# Fitting a helical minibinder to DnaC

The site on DnaC, a DNA replication protein from Bacillota, posed a problem of mixed chemistry. Nonpolar side chains lay among acidic and basic ones, beside exposed backbone groups. A binder had to cover the greasy surface while compensating any polar group that it cut off from water.

The target sequence, possibly a single domain of the protein, was: MNQAAAIPLYAKELKLPTFADYPVVIRQATDQGWGYEEFLAAMLAREAASRKKRQIARRVKLARFPFQKTLEEFKFEALPHVQEALVWELAAGEFIKRRENIVMIGNPGTGKTHLSIALGLKACVHGYSVRFFTAAGLVTKMAEAQDEKRLGRMLKELSRVNLLIVDELSYIALPRQSAEFLFQVISERSERGSVIINTNLDFSKWEEIFGDRMLAAALVDRVTFKSHILNMNAESYRLKQRQKARGG

The starting minibinder was: MTREERIKELIEKIESVIEGIAFWIEQLKEEKDGAQRELIKQAIEYLIIYLKDLIKELKEALQ

Predicted starting complex, target first:
């Protein structure tokens, strides 16, 4: 068989699409004086890098982020209670490996959604599966799954996701069944995966969301166990005035 | 679930909640930001409420 004809055929059969570009790599190898092993390693590295990139793109697509904003775009200047170095440490993804959680608490418009999406994107790059929901959207999907008698399958599928992001947990009162759904999802993740929860309500108000003090307390236990709490409230106007006076 | 299995499960939960309280007390010792300290205190308060309820359930299971 002619080698020039065989290489593209085998590359297609073995699903190695970057191998079709082997003439470019041969020229590089010739120009740089590579041995056979260096050439082979370069071909494999190109295919491995292409597969990694496609796998990342698939994870990002499956996460269903409402928009894509990166951690590099995030502005920490207005968030005096958040240490930027800690956020970059979280972005390395070790908290997901350790099955730790993150609770982001702060007023609307302080960047909680941006930061959770940014951390979710980093998790996808690191090889973790991610799913993004608003709290209301997740509850709606679980109610639909229960009506269709597939809630057990849905809960099992969610428990296998490395990072679950629950956004917009707010003071909109949840029916008792909806609060129990959220508790089920989070409880199934104990020792199996991580959750990021975004809310504008500090813990003292979680009883109002869940309509049951014991359910709220049990949830606080689950999400905070050896985990992270980020205060996402913005700098106060009075503090900004003092800082301007000193800077001035 | 048998009575003995329920008792074991409650004891494990109690131990876990106590570990959680200890963890956040240590975090509170290191935290200097007043707003962050208040969030940690709220978490600890809820853990104590949960612990009290678990102890009540354990007492009932032992009867």
């Amino acid at each position: 068989m002619n080698q020039a004809a065989a290489i593209p055929l085998y590359a297609k059969e073995l699903k190695l699409p970057t191998f079709a570009d082997y003439p470019v790599v041969i020229r590089q190898a010739t120009d740089q004086g590579w041995g056979y092993e260096e050439f082979l390693a370069a071909m494999l590295a190109r295919e491995a890098a292409s597969r990694k990139k496609r796998q990342i793109a698939r994870r990002v697509k499956l996460a269903r982020f409402p928009f894509q904003k990166t951690l590099e775009e995030f502005k920490f200047e207005a968030l005096p209670h958040v240490q930027e170095a800690l956020v970059w440490e979280l972005a390395a993804g070790e908290f997901i490996k350790r099955r730790e959680n993150i609770v982001m608490i702060g007023n609307p418009g302080t960047g909680k959604t941006h930061l959770s999406i940014a951390l979710g994107l980093k998790a996808c790059v690191h090889g973790y599966s991610v799913r993004f929901f608003t709290a209301a959207g997740l509850v709606t999907k679980m109610a639909e799954a229960q009506d269709e008698k597939r809630l057990g399958r849905m809960l099992k599928e969610l428990s296998r996701v490395n990072l679950l992001i629950v956004d917009e947990l707010s003071y909109i009162a949840l029916p008792r069944q909806s609060a129990e759904f959220l508790f089920q999802v989070i409880s199934e993740r104990s020792e199996r995966g991580s959750v990021i929860i975004n809310t504008n309500l500090d813990f003292s108000k979680w009883e109002e969301i869940f309509g049951d003090r014991m359910l709220a307390a049990a949830l606080v236990d689950r999400v905070t166990f050896k985990s992270h709490i980020l205060n996402m409230n913005a700098e106060s106007y009075r503090l900004k005035q003092r800082q301007k006076a000193r800077g001035g | 679930m048998t009575r003995e299995e329920r008792i074991k499960e409650l004891i494990e939960k109690i131990e876990s909640v106590i570990e959680g309280i200890a963890f956040w007390i240590e975090q509170l010792k290191e935290e200097k930001d007043g707003a962050q300290r208040e969030l940690i205190k709220q978490a600890i308060e809820y853990l104590i409420i949960y612990l009290k309820d678990l102890i009540k359930e354990l007492k009932e299971a032992l009867q």

Every structure and every verdict on binding here came from computation, and none from experiment. Each design was made from the incumbent, the best design up to that point, and compared with it. Positions 1 to 63 below belong to the binder, and all higher numbers to the target.

## 1. D53->L

D53, on helix 2, rested against target M214. The predicted binding call for D53->L was a loss. Leucine still touched M214, but binder Q42 lost its hydrogen bond to the backbone of target S204. The added hydrophobicity apparently bought nothing, and the starting design stayed.

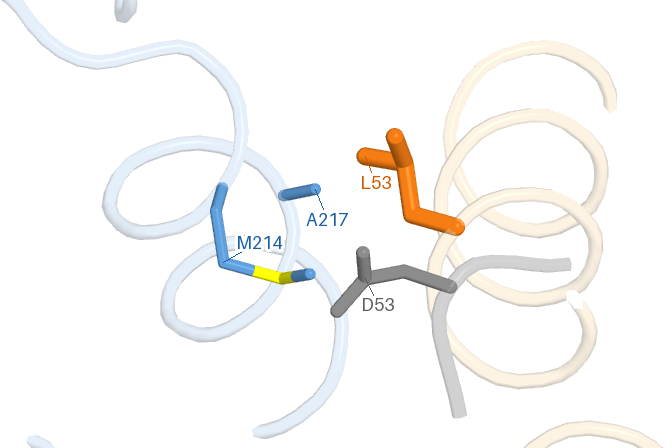
D53->L beside target M214 and A217, with the old side chain gray, the new one orange and target residues blue. Dashes in these pictures mark polar contacts in a single prediction; the description keeps to bonds found in a majority of the models.

## 2. I49->E

I49, also on helix 2, packed against target R213. The substitution raised predicted affinity. E49 made no steady contact with the target, but binder D53 gained a salt bridge to R213, and binder K13 no longer sat near the like charge of target R222. Contacts from binder L39 to D202 and Q42 to the F203 backbone were lost. An acidic surface probably suited the arginine better, and this design became the incumbent.

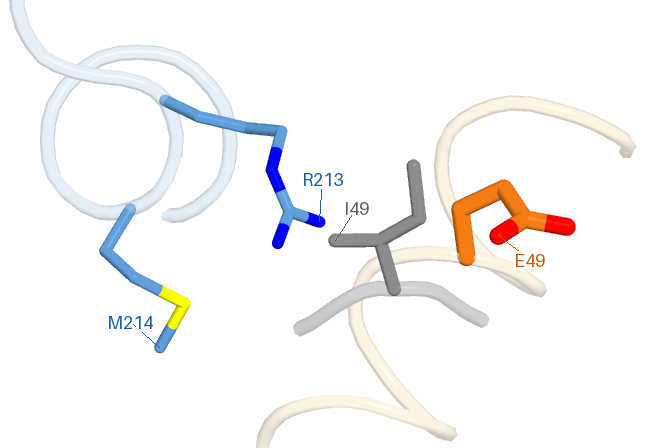
I49->E with target R213 and M214.

## 3. V17->R

V17, on helix 1, only grazed target D221. The prediction flagged V17->R for a large affinity loss. Arginine formed a salt bridge with D221, and binder Q42 and Y46 gained hydrogen bonds, but the new positive charge lay close to target R222. Repulsion or sheer bulk may have outweighed the gains.

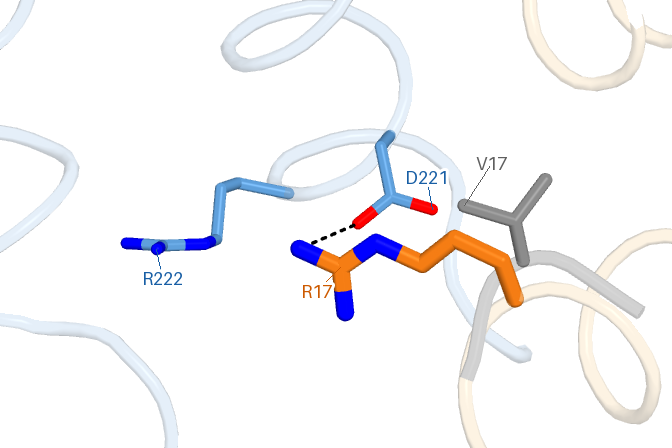
V17->R with target D221 and R222.

## 4. Q42->L + Y50->V + L54->M

On helix 2, Y50 covered target M214, A217, A218 and D221, while Q42 and L54 brushed D202 and M214, respectively. The modelled effect on the binder's hold was a much looser grip. No reliable bound arrangement emerged. Removing the broad tyrosine ring was a plausible cause, though it was not tested alone.

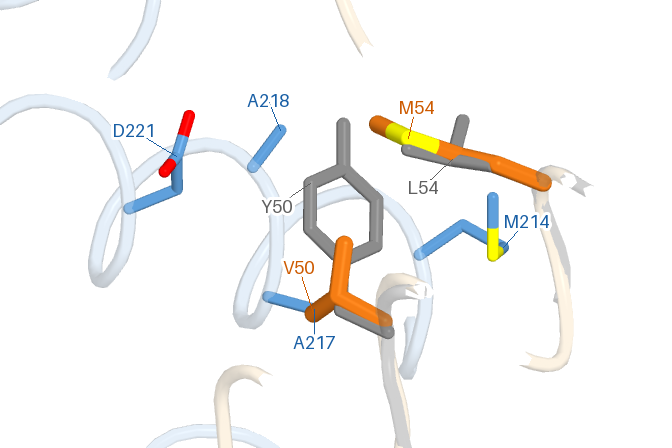
Y50->V and L54->M, laid onto the incumbent's pose, with target M214, A217, A218 and D221.

## 5. F23->P + A43->S + E57->Y

F23 on helix 1 lay against target K226; on helix 2, A43 met F203 and E57 skimmed M214. The variant's predicted binding fell far below the incumbent's, and its position on the target was uncertain. Proline could have distorted helix 1, or serine could have been too polar beside F203, but the effects were inseparable.

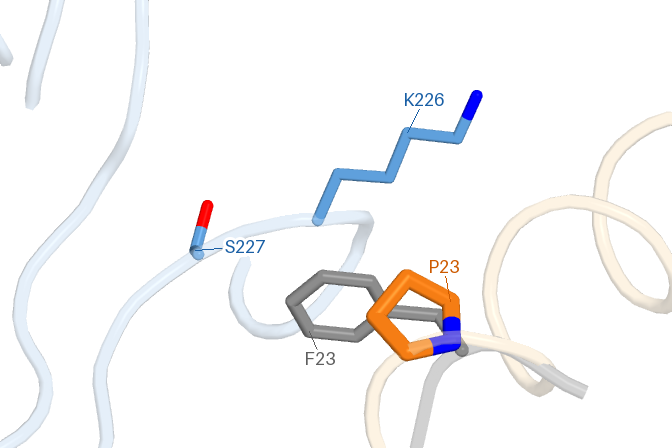
F23->P, overlaid on the incumbent's pose, with target K226 and S227.

## 6. Q36->A

Q36, on helix 2, hydrogen-bonded to the backbone of target I229 and N231. According to the model, Q36->A likely diminished binding greatly. The binder could no longer be placed with confidence. Because alanine has no amide to pair with this target strand, the result suggested that Q36 was an anchor.

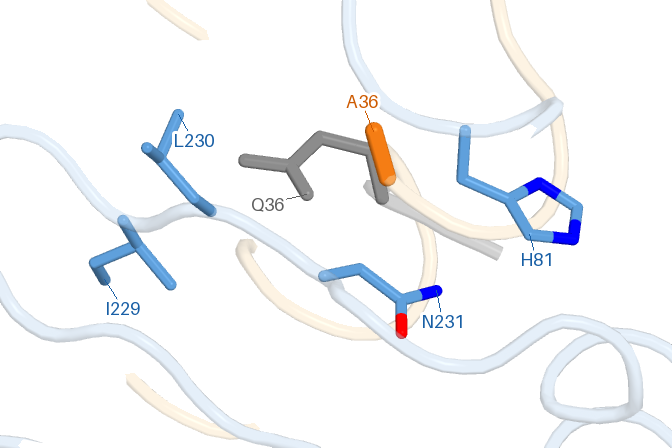
Q36->A with target H81, I229, L230 and N231.

## 7. E19->F + Q42->E + L54->G

E19, on helix 1, touched target F225 and formed a salt bridge with K226; Q42 and L54 scarcely reached D202 and M214. The computed binding call was a heavy loss, with no dependable pose. Each substitution carried a possible cost: F19 could not form the salt bridge, E42 put an acid near D202, and glycine tends to destabilize helices.

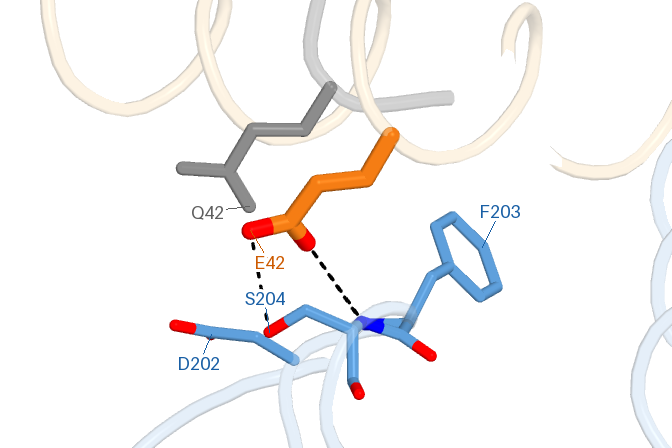
Q42->E with target D202, F203 and S204.

## 8. V17->M

V17 had only marginal contact with target D221. Methionine lowered predicted affinity sharply and left the complex too uncertain for contacts to explain why. Since both a neutral and a charged long side chain had fared badly here, limited room seemed a better shared explanation than charge.

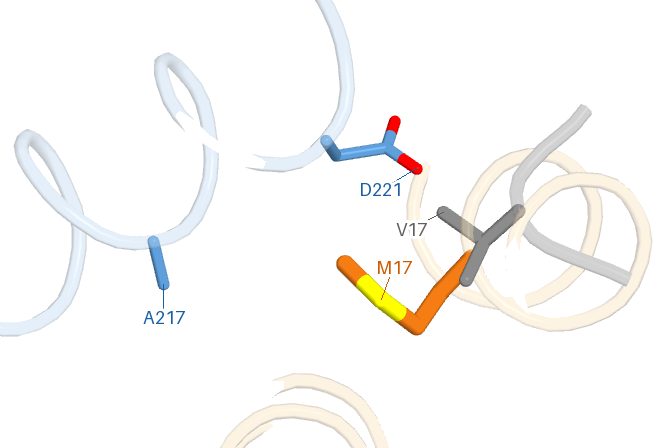
V17->M with target A217 and D221.

## 9. E19->L + Q36->N + Q42->L

E19 paired with target K226, Q36 bonded to the backbone of I229 and N231, and Q42 lightly touched D202. The flag on this combination was a predicted affinity loss.

L19 kept contact with F225 but not K226. The shorter N36 bonded instead to the H81 backbone and the N231 side chain, while L42 lay against target Y237 and R238. Retaining an amide may have helped preserve a pose that alanine could not, but the new contacts apparently did not repay those lost.

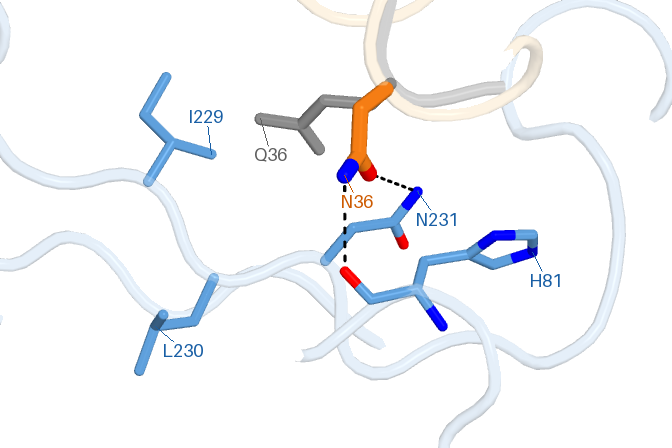
Q36->N with target H81, I229, L230 and N231.

## 10. E19->S + F23->V + E57->M

E19 and F23 both engaged target K226, and E57 just reached M214. In the prediction, this variant greatly underperformed the incumbent and found no well-defined placement. Shortening both partners of K226 may have loosened helix 1, although no single substitution could be blamed.

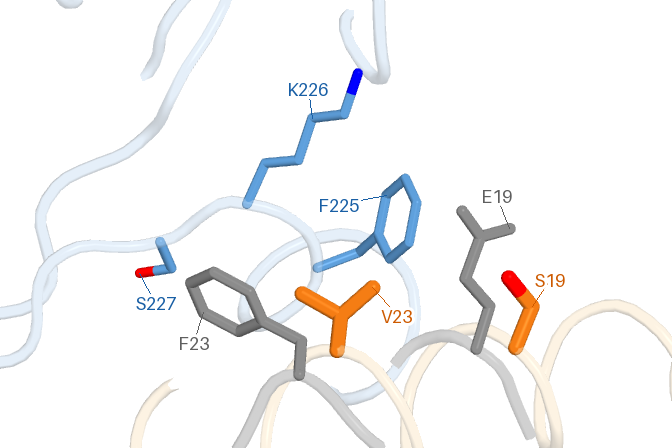
E19->S and F23->V with target F225, K226 and S227.

## 11. E19->P

E19 lay across target F225 and K226, pairing with the lysine's charge. By the model's account, proline likely diminished binding. P19 merely grazed F225, and binder Q36 lost its bond to the N231 backbone, although S16 and V17 gained contacts with target D221. Both the missing salt bridge and strain in the helix could have contributed.

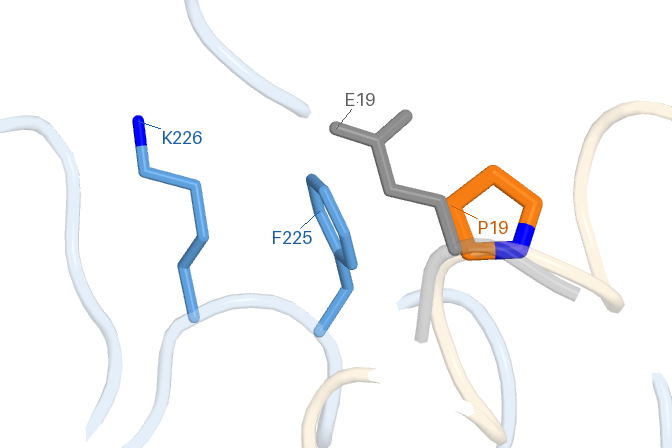
E19->P with target F225 and K226.

## 12. F23->Y + D33->S + A35->E

F23 touched target K226, and D33, in the binder's loop, hydrogen-bonded to H81. A35, on helix 2, sat against H81 and bonded through its backbone to N231. The predicted call was a large loss, and no trustworthy complex was obtained. Glutamate may have crowded the close approach at position 35, but that effect was not isolated.

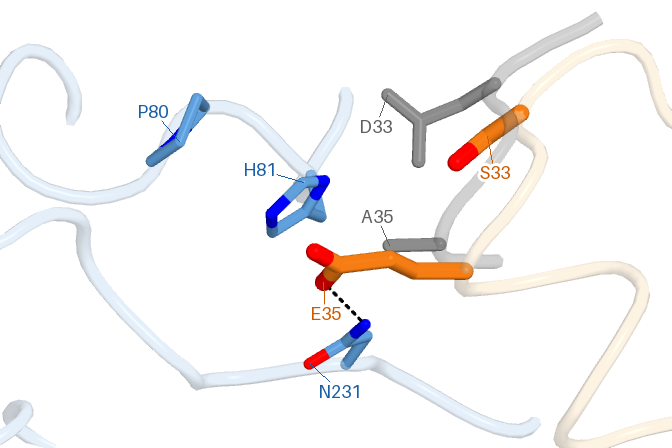
A35->E and D33->S with target P80, H81 and N231.

## 13. V17->R + Q36->I + Y50->I

V17 bordered target D221, Q36 held the strand at I229 and N231, and Y50 covered the helix around A217. Together the substitutions lowered expected affinity severely, leaving the pose unresolved. This agreed with the earlier costs of lengthening residue 17 and removing the amide at 36; the share due to Y50->I was unknown.

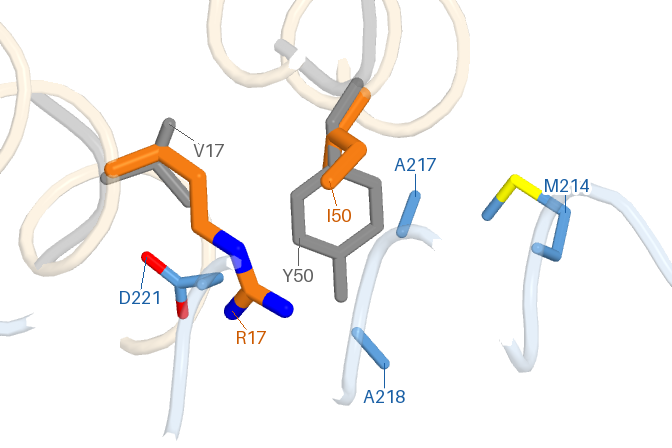
Y50->I and V17->R, laid onto the incumbent's pose, with target M214, A217, A218 and D221.

## 14. D33->S + A43->L + E57->M

D33 bonded to target H81, A43 touched only F203, and E57 brushed M214. The computation flagged this design for an affinity gain.

L43 spanned target F203, T224 and I229, and binder Y46 gained a hydrogen bond to the A217 backbone, while L39 lost contact with I105. S33 and M57 made only glancing contacts. Leucine probably filled a largely nonpolar space that alanine had left open, though no single substitution confirmed this. All three joined E49 in the new incumbent.

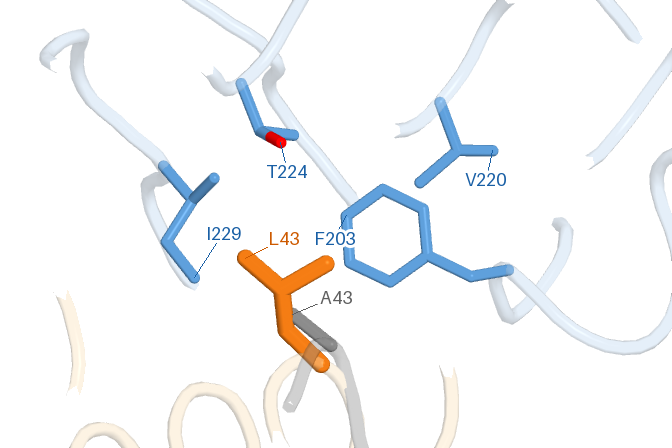
A43->L with target F203, V220, T224 and I229.

## 15. S16->K + G20->N + A35->G

On helix 1, S16 hardly reached target D221 and F225, and G20 only skimmed F225. A35 contacted H81 and N231. The predicted effect on the binder's hold was a tighter grip.

K16 formed a salt bridge with target E191. N20 hydrogen-bonded to T224 and to both the side chain and backbone of D221, and both new residues lay against F225. The G35 backbone bonded to H81 as well as N231. Helix 1 seemed to have found unused polar partners, although the credit could not be divided. All three substitutions were carried forward.

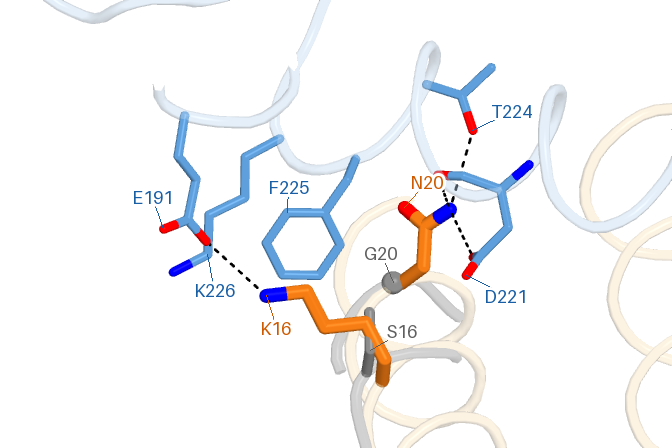
G20->N and S16->K with target E191, D221, T224, F225 and K226.

## 16. S33->D

In the new incumbent, loop residue S33 hydrogen-bonded to target H81. The variant's predicted binding roughly paralleled the incumbent's. Aspartate kept that bond and added packing against H81, while binder G35 lost its own bond to the histidine. The changes may have cancelled, and serine stayed.

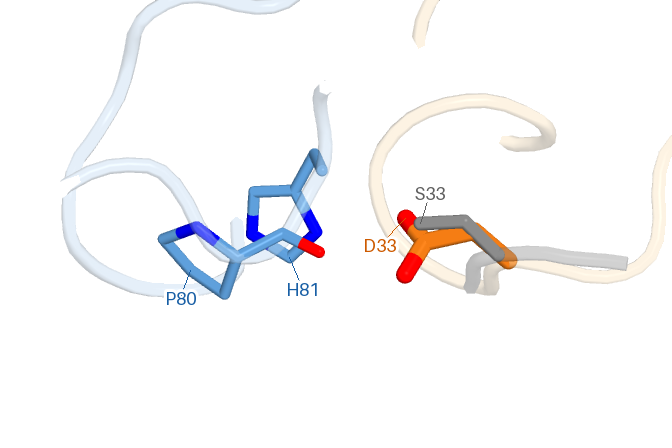
S33->D with target P80 and H81.

## 17. S33->L

The partner of S33 was again target H81. From what the model showed, leucine likely had little effect on binding. It traded the hydrogen bond for packing against target H81, V82 and Q83, suggesting that this loop position accepted either kind of contact. The incumbent was retained.

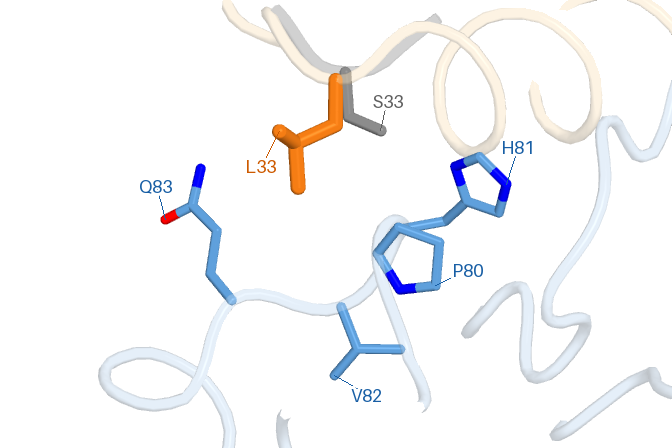
S33->L with target P80, H81, V82 and Q83.

## 18. E31->H + E38->Q + Y50->Q

Loop residue E31 grazed target Q83. On helix 2, E38 formed a salt bridge with R238, and Y50 covered M214, A217, A218 and D221. The predicted binding call was a large loss, without a credible pose. Losing the charge, the ring or both may have been responsible. Every replacement of Y50 had fared badly, but always alongside other substitutions.

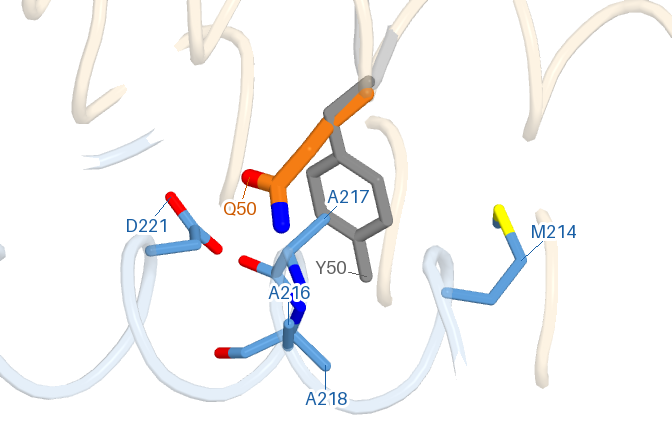
Y50->Q, overlaid on the incumbent's pose, with target M214, A216, A217, A218 and D221.

## The resulting binder

Design 15 was the best overall, with predicted binding far better than that of the starting design. It carried S16->K + G20->N + D33->S + A35->G + A43->L + I49->E + E57->M, and its interface was modelled with confidence.

Its sequence was: MTREERIKELIEKIEKVIENIAFWIEQLKEEKSGGQRELIKQLIEYLIEYLKDLIKMLKEALQ

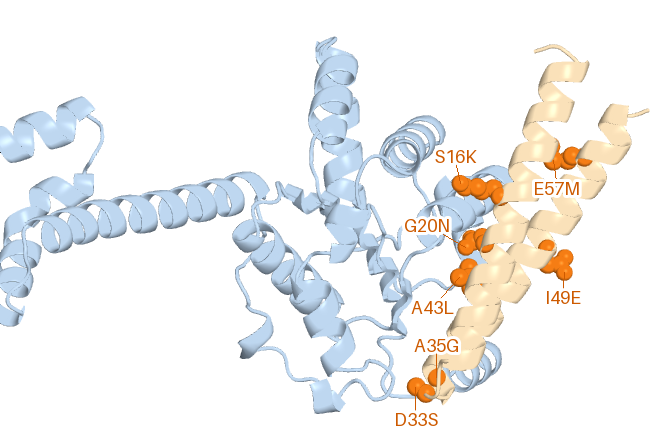
The whole final complex, with the target pale blue, the binder pale orange and side chains that differ from the start as orange spheres.

## What this target wanted from a binder

The predictions favored a nonpolar center supported by well-placed hydrogen bonds. Binder W24, L39, I40 and L43 gathered around target I229, while the aromatic Y46 and Y50 covered F203 and the helix around A217. Of these, W24, L39, I40 and Y46 were never varied, so their roles rested on modelled contacts alone. The clearest polar requirement was glutamine at 36, whose amide reached the target strand's backbone. Asparagine at 20 appeared to suit target D221 and T224.

Around that center, the predictions favored complementary charges: binder K16 with target E191, E19 with K226, E38 with R238, and D53 with R213, apparently helped by an acid at 49. Position 33 tolerated serine, aspartate or leucine. The changes to avoid were long side chains at 17, proline at 19, loss of the amide at 36 and leucine at 53, along with, less certainly, a large acid at 35 and removal of the ring at 50.